# Nanobody mutations against an anti-sigma factor antagonist

The target was an anti-sigma factor antagonist from an Acidobacteriota bacterium, possibly a single domain of the protein. Its site comprised an N-terminal strand and a neighbouring helix bearing arginines and hydrophobic side chains. All structures and effects on binding described here came from computational prediction, not from experiment.

Target sequence: MSLSIEIRQIEVVVVLELAGRLSVLEPEVKQIARRLIERGARFFIINLANVSYLDNFGLGQLCWIYTVVRNRGGDMKLLKPTPRIKQLLNITKLDTVFESCDREADAIASMPVVRTSVSV

Starting nanobody: QVQLQESGGGLVMTGGSLRLSCAVSGRTFSIKLIAWFRQAPGKEREFVSGMHWDGGVRYSADSVKDRFTISRDKTKNTVYLQMNSLKPEDTAVYYCAASLDDEIDLFNPSPGFDYWGQGTQVTVSS

Predicted complex (target, then binder):
């Protein structure tokens, strides 16, 4: 396996822990996210700390997830992108689209659902 | 027809480790998901960790993040739960369960798993 995915859920937030290669030969992230979105997931954190390789196809998967959840009132944030991944996001201008966090707690706290109404 | 048998439970001190095993037999080719659940006295059964039978994708309850790891030995059809940094709140009967359907919501554990083991007791003492 060139990509491993571990999935956690914290209330309504889904955390995808990725390890390995996110590229053209590994469409699993998009496939998994699609199934989760079909089941109602809207808020995603993509942990990139252990992603050793990321190319334009992998970025395309992240863009797809982002677009779909944003169109449905959700959000997607990146967690712990490596310096090389930060450089890739900068070159592609995707750092103007994706919000990145260094700490999981910060990513969770910044989700719109955490700022939810006091109607209870 | 799938049979599951857990082993490896026991008494352990806080901070210790245990490795649970789940021997899987029968029509294993039909399994899509395998998972560990636990039930503490007076509480409902809760999801702990799971994985797709084919590997590559794993699921973990947030309460066991970075402490428990599910894995599978393909040559023995055995699934493991490595439990590290154990806490008294981890005390429970641990169950192995298998599903023929990969559409089940592991984080909302209404019963949807087709096969269950009989459980193994884990007790974490302070």
């Amino acid at each position: 396996m060139s990509l491993s995915i571990e999935i956690r859920q914290i209330e309504v937030v889904v955390v995808l822990e990725l390890a390995g290669r996110l590229s053209v030969l590994e469409p699993e992230v998009k496939q998994i996210a699609r199934r989760l979105i079909e089941r109602g997931a809207r808020f995603f954190i993509i942990n990139l700390a252990n992603v050793s390789y990321l190319d334009n196809f992998g970025l395309g998967q992240l863009c797809w997830i982002y677009t779909v959840v944003r169109n449905r009132g959700g959000d997607m944030k990146l967690l712990k992108p490596t310096p090389r991944i930060k450089q890739l996001l900068n070159i592609t201008k995707l750092d103007t689209v994706f919000e990145s966090c260094d700490r999981e707690a910060d990513a969770i706290a910044s989700m719109p659902v955490v700022r939810t109404s006091v109607s209870v | 027809q799938v049979q599951l048998q857990e082993s490896g439970g026991g008494l352990v001190m806080t901070g210790g480790s245990l490795r649970l095993s789940c021997a899987v037999s029968g029509r294993t080719f039909s399994i899509k998901l395998i998972a560990w659940f636990r039930q503490a006295p007076g509480k409902e059964r809760e999801f702990v960790s799971g994985m797709h039978w084919d590997g590559g994708v794993r699921y973990s309850a947030d309460s066991v993040k970075d402490r428990f790891t599910i894995s599978r030995d393909k040559t023995k059809n055995t699934v493991y739960l490595q439990m590290n940094s154990l806490k008294p709140e981890d005390t429970a009967v641990y169950y192995c369960a298998a599903s023929l359907d990969d559409e089940i919501d592991l984080f909302n554990p209404s019963p949807g798993f087709d096969y269950w083991g009989q459980g193994t007791q884990v007790t974490v003492s302070s």

Residues were numbered sequentially along each chain, without an antibody numbering scheme. Initially, the nanobody's CDR2 and adjoining framework paired with the strand through backbone hydrogen bonds to target I5 and I7, while CDR3 reached target R35 and R39 on the helix. Each variant was made from, and compared with, the best design so far, termed the reference.

## 1. D102R+F107H

In CDR3, D102 formed a salt bridge and a backbone hydrogen bond with target R35, and F107 lay against target I7, R8 and Q9. Replacing both greatly reduced predicted binding. R102 paired with target E28 instead, and H107 only grazed Q9. Reversing the charge beside R35 may have been costly, although neither mutation was tested alone.

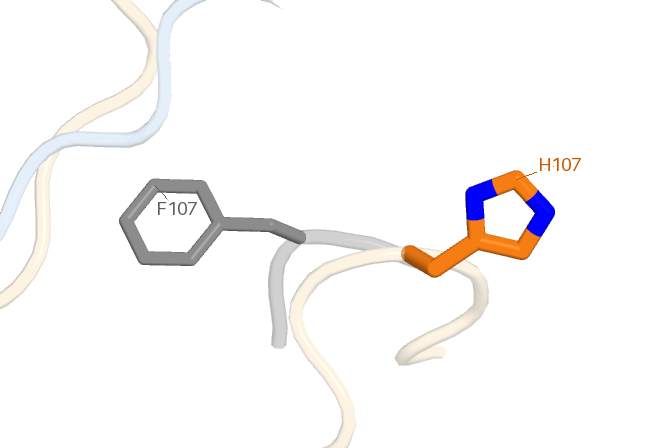
F107H, with the old binder overlaid on the new pose and no target residue near enough to draw; close-ups show old side chains in gray, new ones in orange and target residues in blue. Dashes in these pictures mark polar contacts in a single prediction; the text counts only contacts that most of the models share.

## 2. H52R

H52 in CDR2 made only glancing contact with target I32. The arginine variant ranked worse. R52 formed a salt bridge with target E28, but binder F107 lost its packing on target I7 and R8, suggesting that the ion pair did not repay the accompanying rearrangement.

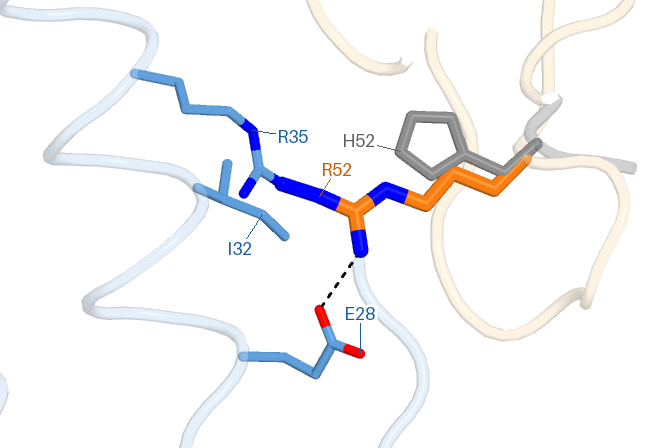
H52R with target E28, I32 and R35.

## 3. P111E

P111 in CDR3 had no persistent target contact. Glutamate here was predicted to weaken binding. E111 also stayed clear of the target, yet binder F107 left target I7 and R8, while binder L106 gained contact with target Q9 and L36. The rigid proline may have helped shape the loop.

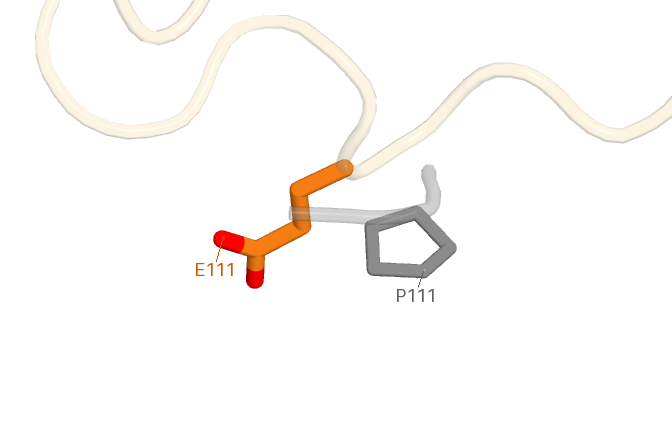
P111E, with the old binder overlaid on the new pose and no target residue near enough to draw.

## 4. V57I+E103D

V57 in CDR2 rested on target I7 and I32, and E103 in CDR3 made a backbone hydrogen bond with target R39. Predicted binding improved, and this variant became the reference. I57 packed against target I5 and I7, while D103 kept the hydrogen bond. A larger hydrophobic group might suit the strand's isoleucines, or a shorter acid the helix, but their contributions could not be separated.

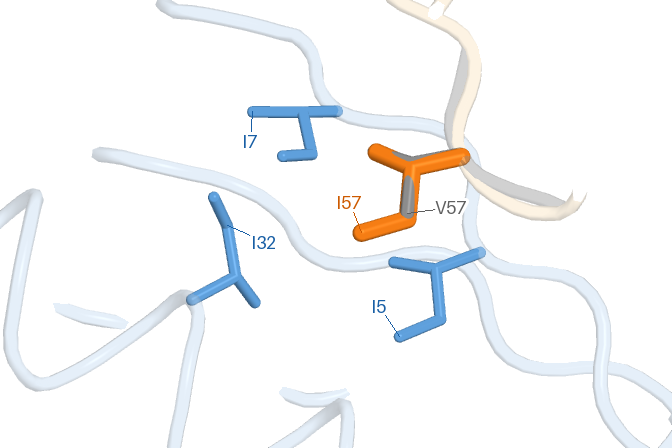
V57I with target I5, I7 and I32.

## 5. I57V+G112N

I57 touched target I5 and I7, whereas G112 in CDR3 had no lasting contact. Predicted binding was essentially unchanged, so the reference was retained. V57 met target I5 and I32, and N112 gained no partner. Either branched hydrophobic residue seemed acceptable at 57, unless the mutations offset each other.

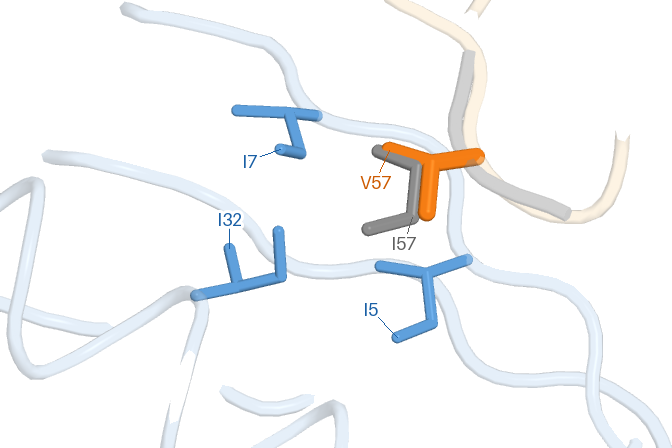
I57V with target I5, I7 and I32.

## 6. G56N+R58K

Both CDR2 residues paired with the target's backbone, G56 at I5 and R58 at I5 and I7. The variant was a better predicted binder and replaced the reference. The pairing persisted, and N56 added hydrogen bonds to target S2 and the L3 backbone. Its amide may have secured the end of the strand, though K58 could also have contributed.

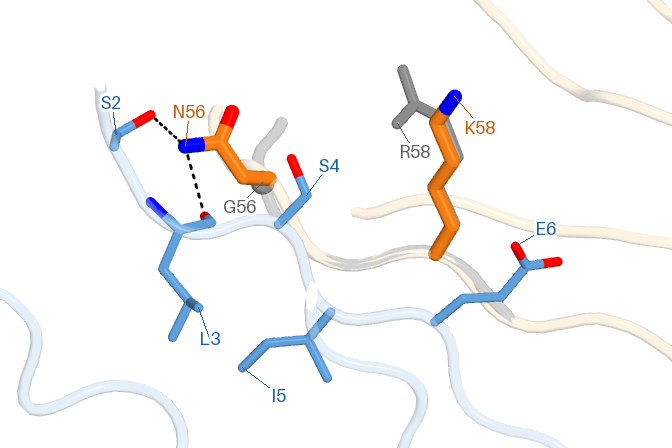
G56N+R58K with target S2, L3, S4, I5 and E6.

## 7. Y59H+D103N

Y59 in CDR2 lay on target I7, and D103 by now formed a salt bridge with target R39. This variant ranked far worse. Its pose was too uncertain to assign contacts. A more polar ring beside I7, a missing charge beside R39, or both could have been responsible.

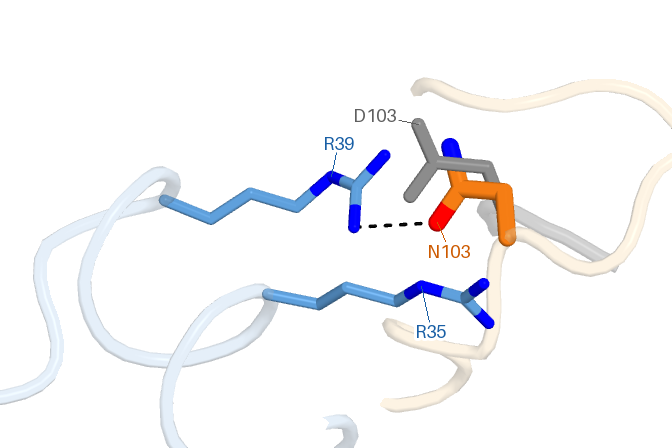
D103N with target R35 and R39.

## 8. I104L

The nanobody's I104, in CDR3, just brushed target R39. Leucine left predicted binding about the same and was not carried forward. L104 made a backbone hydrogen bond with R39, but the position appeared indifferent to these similar side chains.

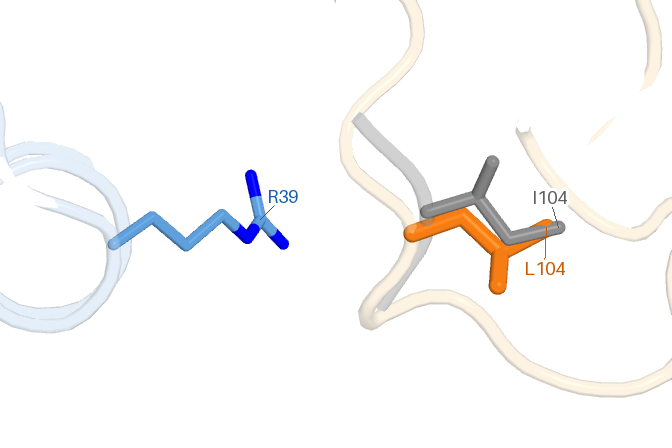
I104L with target R39.

## 9. K58N+I104D

K58 hydrogen-bonded through its backbone to target I5 and I7, while binder I104 scarcely reached target R39. Together, these mutations were predicted to weaken binding substantially. N58 preserved the pairing, but D104 formed no salt bridge. Binder D103 exchanged its salt bridge to R39 for a backbone hydrogen bond, and binder N56 lost its bond to target S2. Another acid may have disturbed an already acidic loop, although K58N could share the blame.

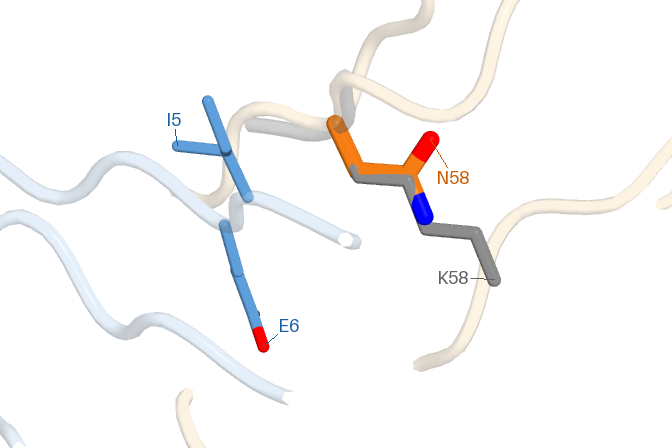
K58N with target I5 and E6.

## 10. F107N

F107 covered target I7, R8 and Q9. Asparagine was predicted to strengthen binding, and the variant became the reference. N107 hydrogen-bonded to Q9, and binder D102 regained a backbone hydrogen bond with target R35. A compact amide probably complemented the polar glutamine better than a phenyl ring did.

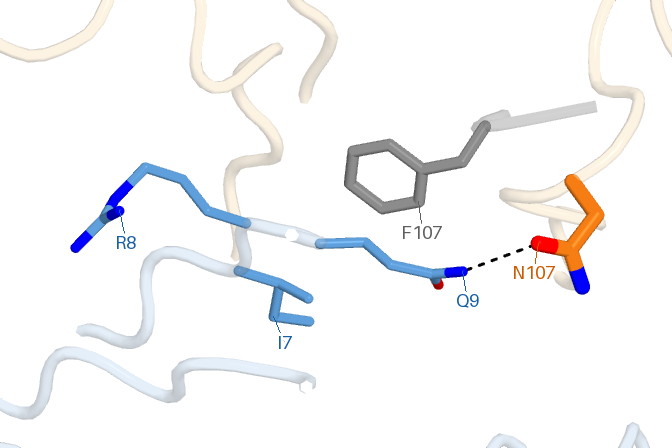
F107N with target I7, R8 and Q9.

## 11. N56T

In this reference, N56 packed against target S4 and paired with the backbone of target I5. The threonine variant was a poorer predicted binder. T56 only skimmed target L3 and I5, and binder D105 lost a salt bridge with target R39. Branching close to the backbone may have hindered pairing at this end of the strand.

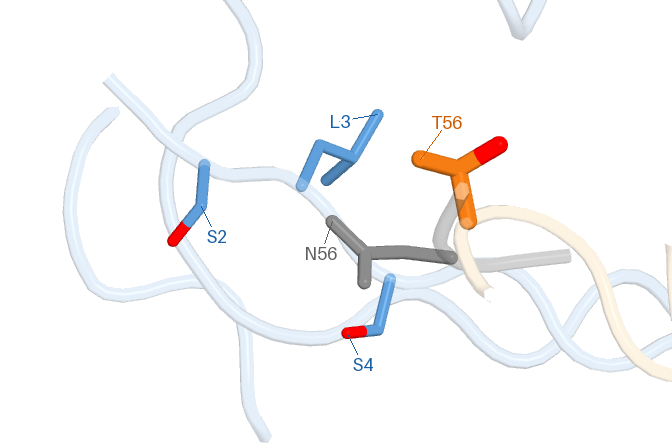
N56T with target S2, L3 and S4.

## 12. D103E+N107G

D103 was ion-paired with target R39, and N107 hydrogen-bonded to target Q9. Predicted binding was sharply reduced. E103 kept the salt bridge, but G107 hardly contacted Q9, and binder D102 lost its backbone hydrogen bond with target R35. Removing the amide and loosening the loop were plausible causes, though the longer acid may also have mattered.

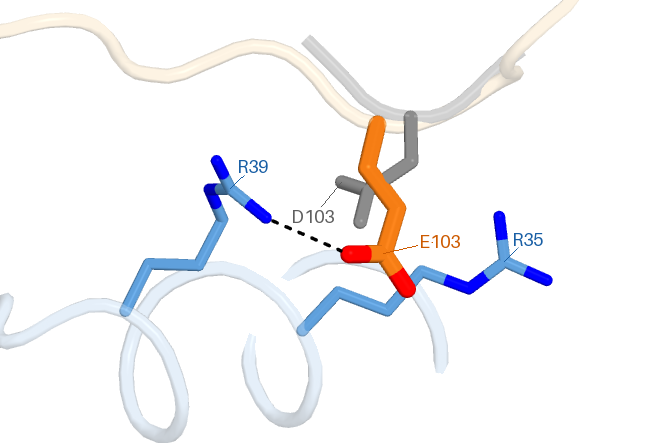
D103E with target R35 and R39.

## 13. Y59L+I104W

Y59 packed against target I7, and binder I104 lay at the fringe of target R39. The double mutant ranked much worse. L59 still touched I7, and W104 made a backbone hydrogen bond with R39, so the contacts did not explain the decline.

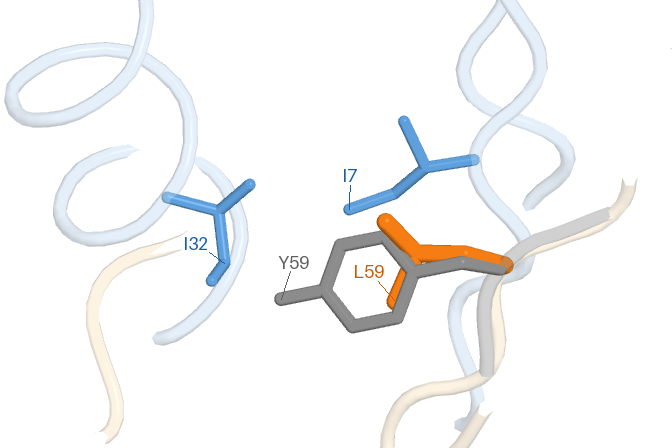
Y59L with target I7 and I32.

## 14. N56Q+I57K

N56 contacted target S4 and the I5 backbone, while I57 leaned on target I5. The variant was a far poorer predicted binder, and no reliable pose emerged. A charged lysine among the target's isoleucines was probably unfavourable, and the longer amide may have fitted badly too.

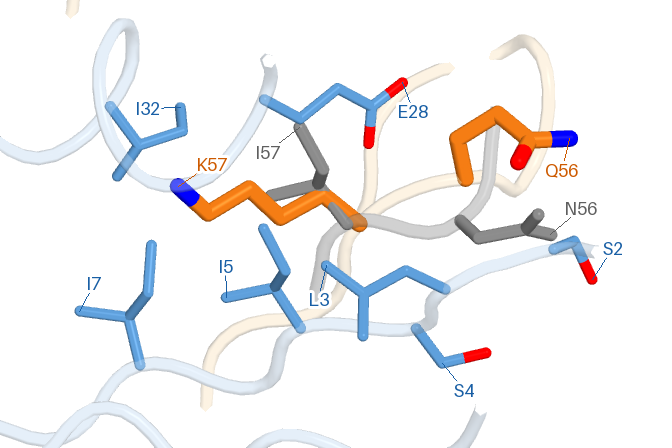
N56Q+I57K overlaid on the earlier design's pose, with target S2 to I5, I7, E28 and I32.

## 15. Y59F+N107Y

Y59 rested against target I7, and N107 bonded to target Q9. Predicted binding was greatly reduced. F59 retained the I7 contact, Y107 packed on Q9 without the hydrogen bond, and binder D105 lost its salt bridge with target R39. This agreed with a preference for asparagine over a ring at 107, but losing the hydroxyl at 59 may also have counted.

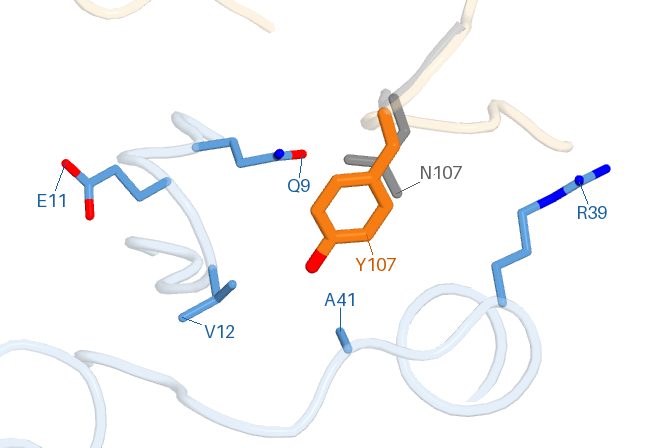
N107Y with target Q9, E11, V12, R39 and A41.

## 16. Y59W+D102N

Y59 touched target I7, while D102 held target R35 by a salt bridge and a backbone hydrogen bond. This pair ranked far worse and yielded no dependable pose. The bulkier ring might have crowded the strand, and asparagine could not supply a charge to pair with R35.

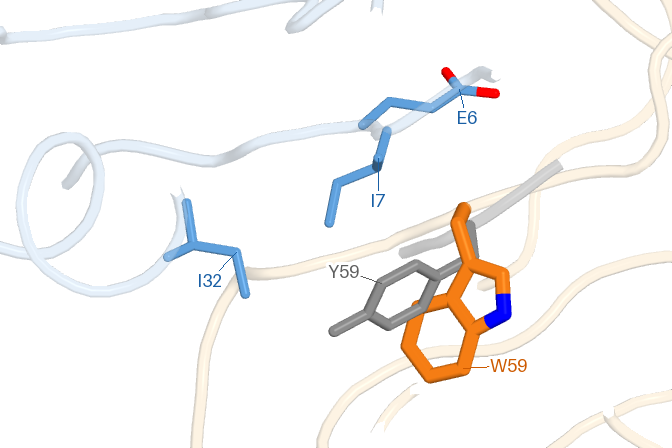
Y59W with target E6, I7 and I32.

## What the predictions favor

The best design was variant 10, carrying G56N+V57I+R58K+E103D+F107N. It ranked far better than the starting nanobody, and its interface was predicted with confidence.

Final nanobody: QVQLQESGGGLVMTGGSLRLSCAVSGRTFSIKLIAWFRQAPGKEREFVSGMHWDGNIKYSADSVKDRFTISRDKTKNTVYLQMNSLKPEDTAVYYCAASLDDDIDLNNPSPGFDYWGQGTQVTVSS

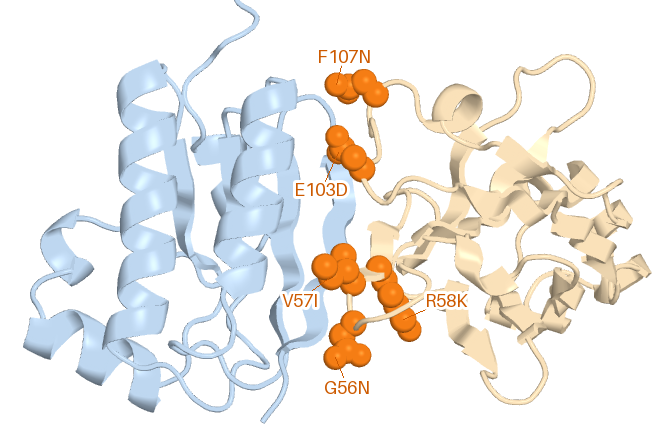
The final complex, with the target in pale blue, the binder in pale orange and side chains differing from the start as orange spheres.

Along the strand, the predictions favored backbone pairing of binder N56, K58 and S60 with target I5 and I7, supported by isoleucine or valine at 57 and tyrosine at 59. Framework D62 and K65 formed salt bridges with target R8 and E104, respectively, but were never varied.

At the helix, the favored design presented aspartates at 102, 103 and 105 to target R35 and R39. Binder L106 packed against target Q9 and L36, and a small amide at 107 hydrogen-bonded to Q9.

The predictions argued against arginine at binder position 52, threonine at 56 and glutamate at 111. Replacing Y59, removing the negative charge at 102 or 103, and placing lysine at 57 or aspartate or tryptophan at 104 also looked unfavourable, although each was seen only alongside another mutation.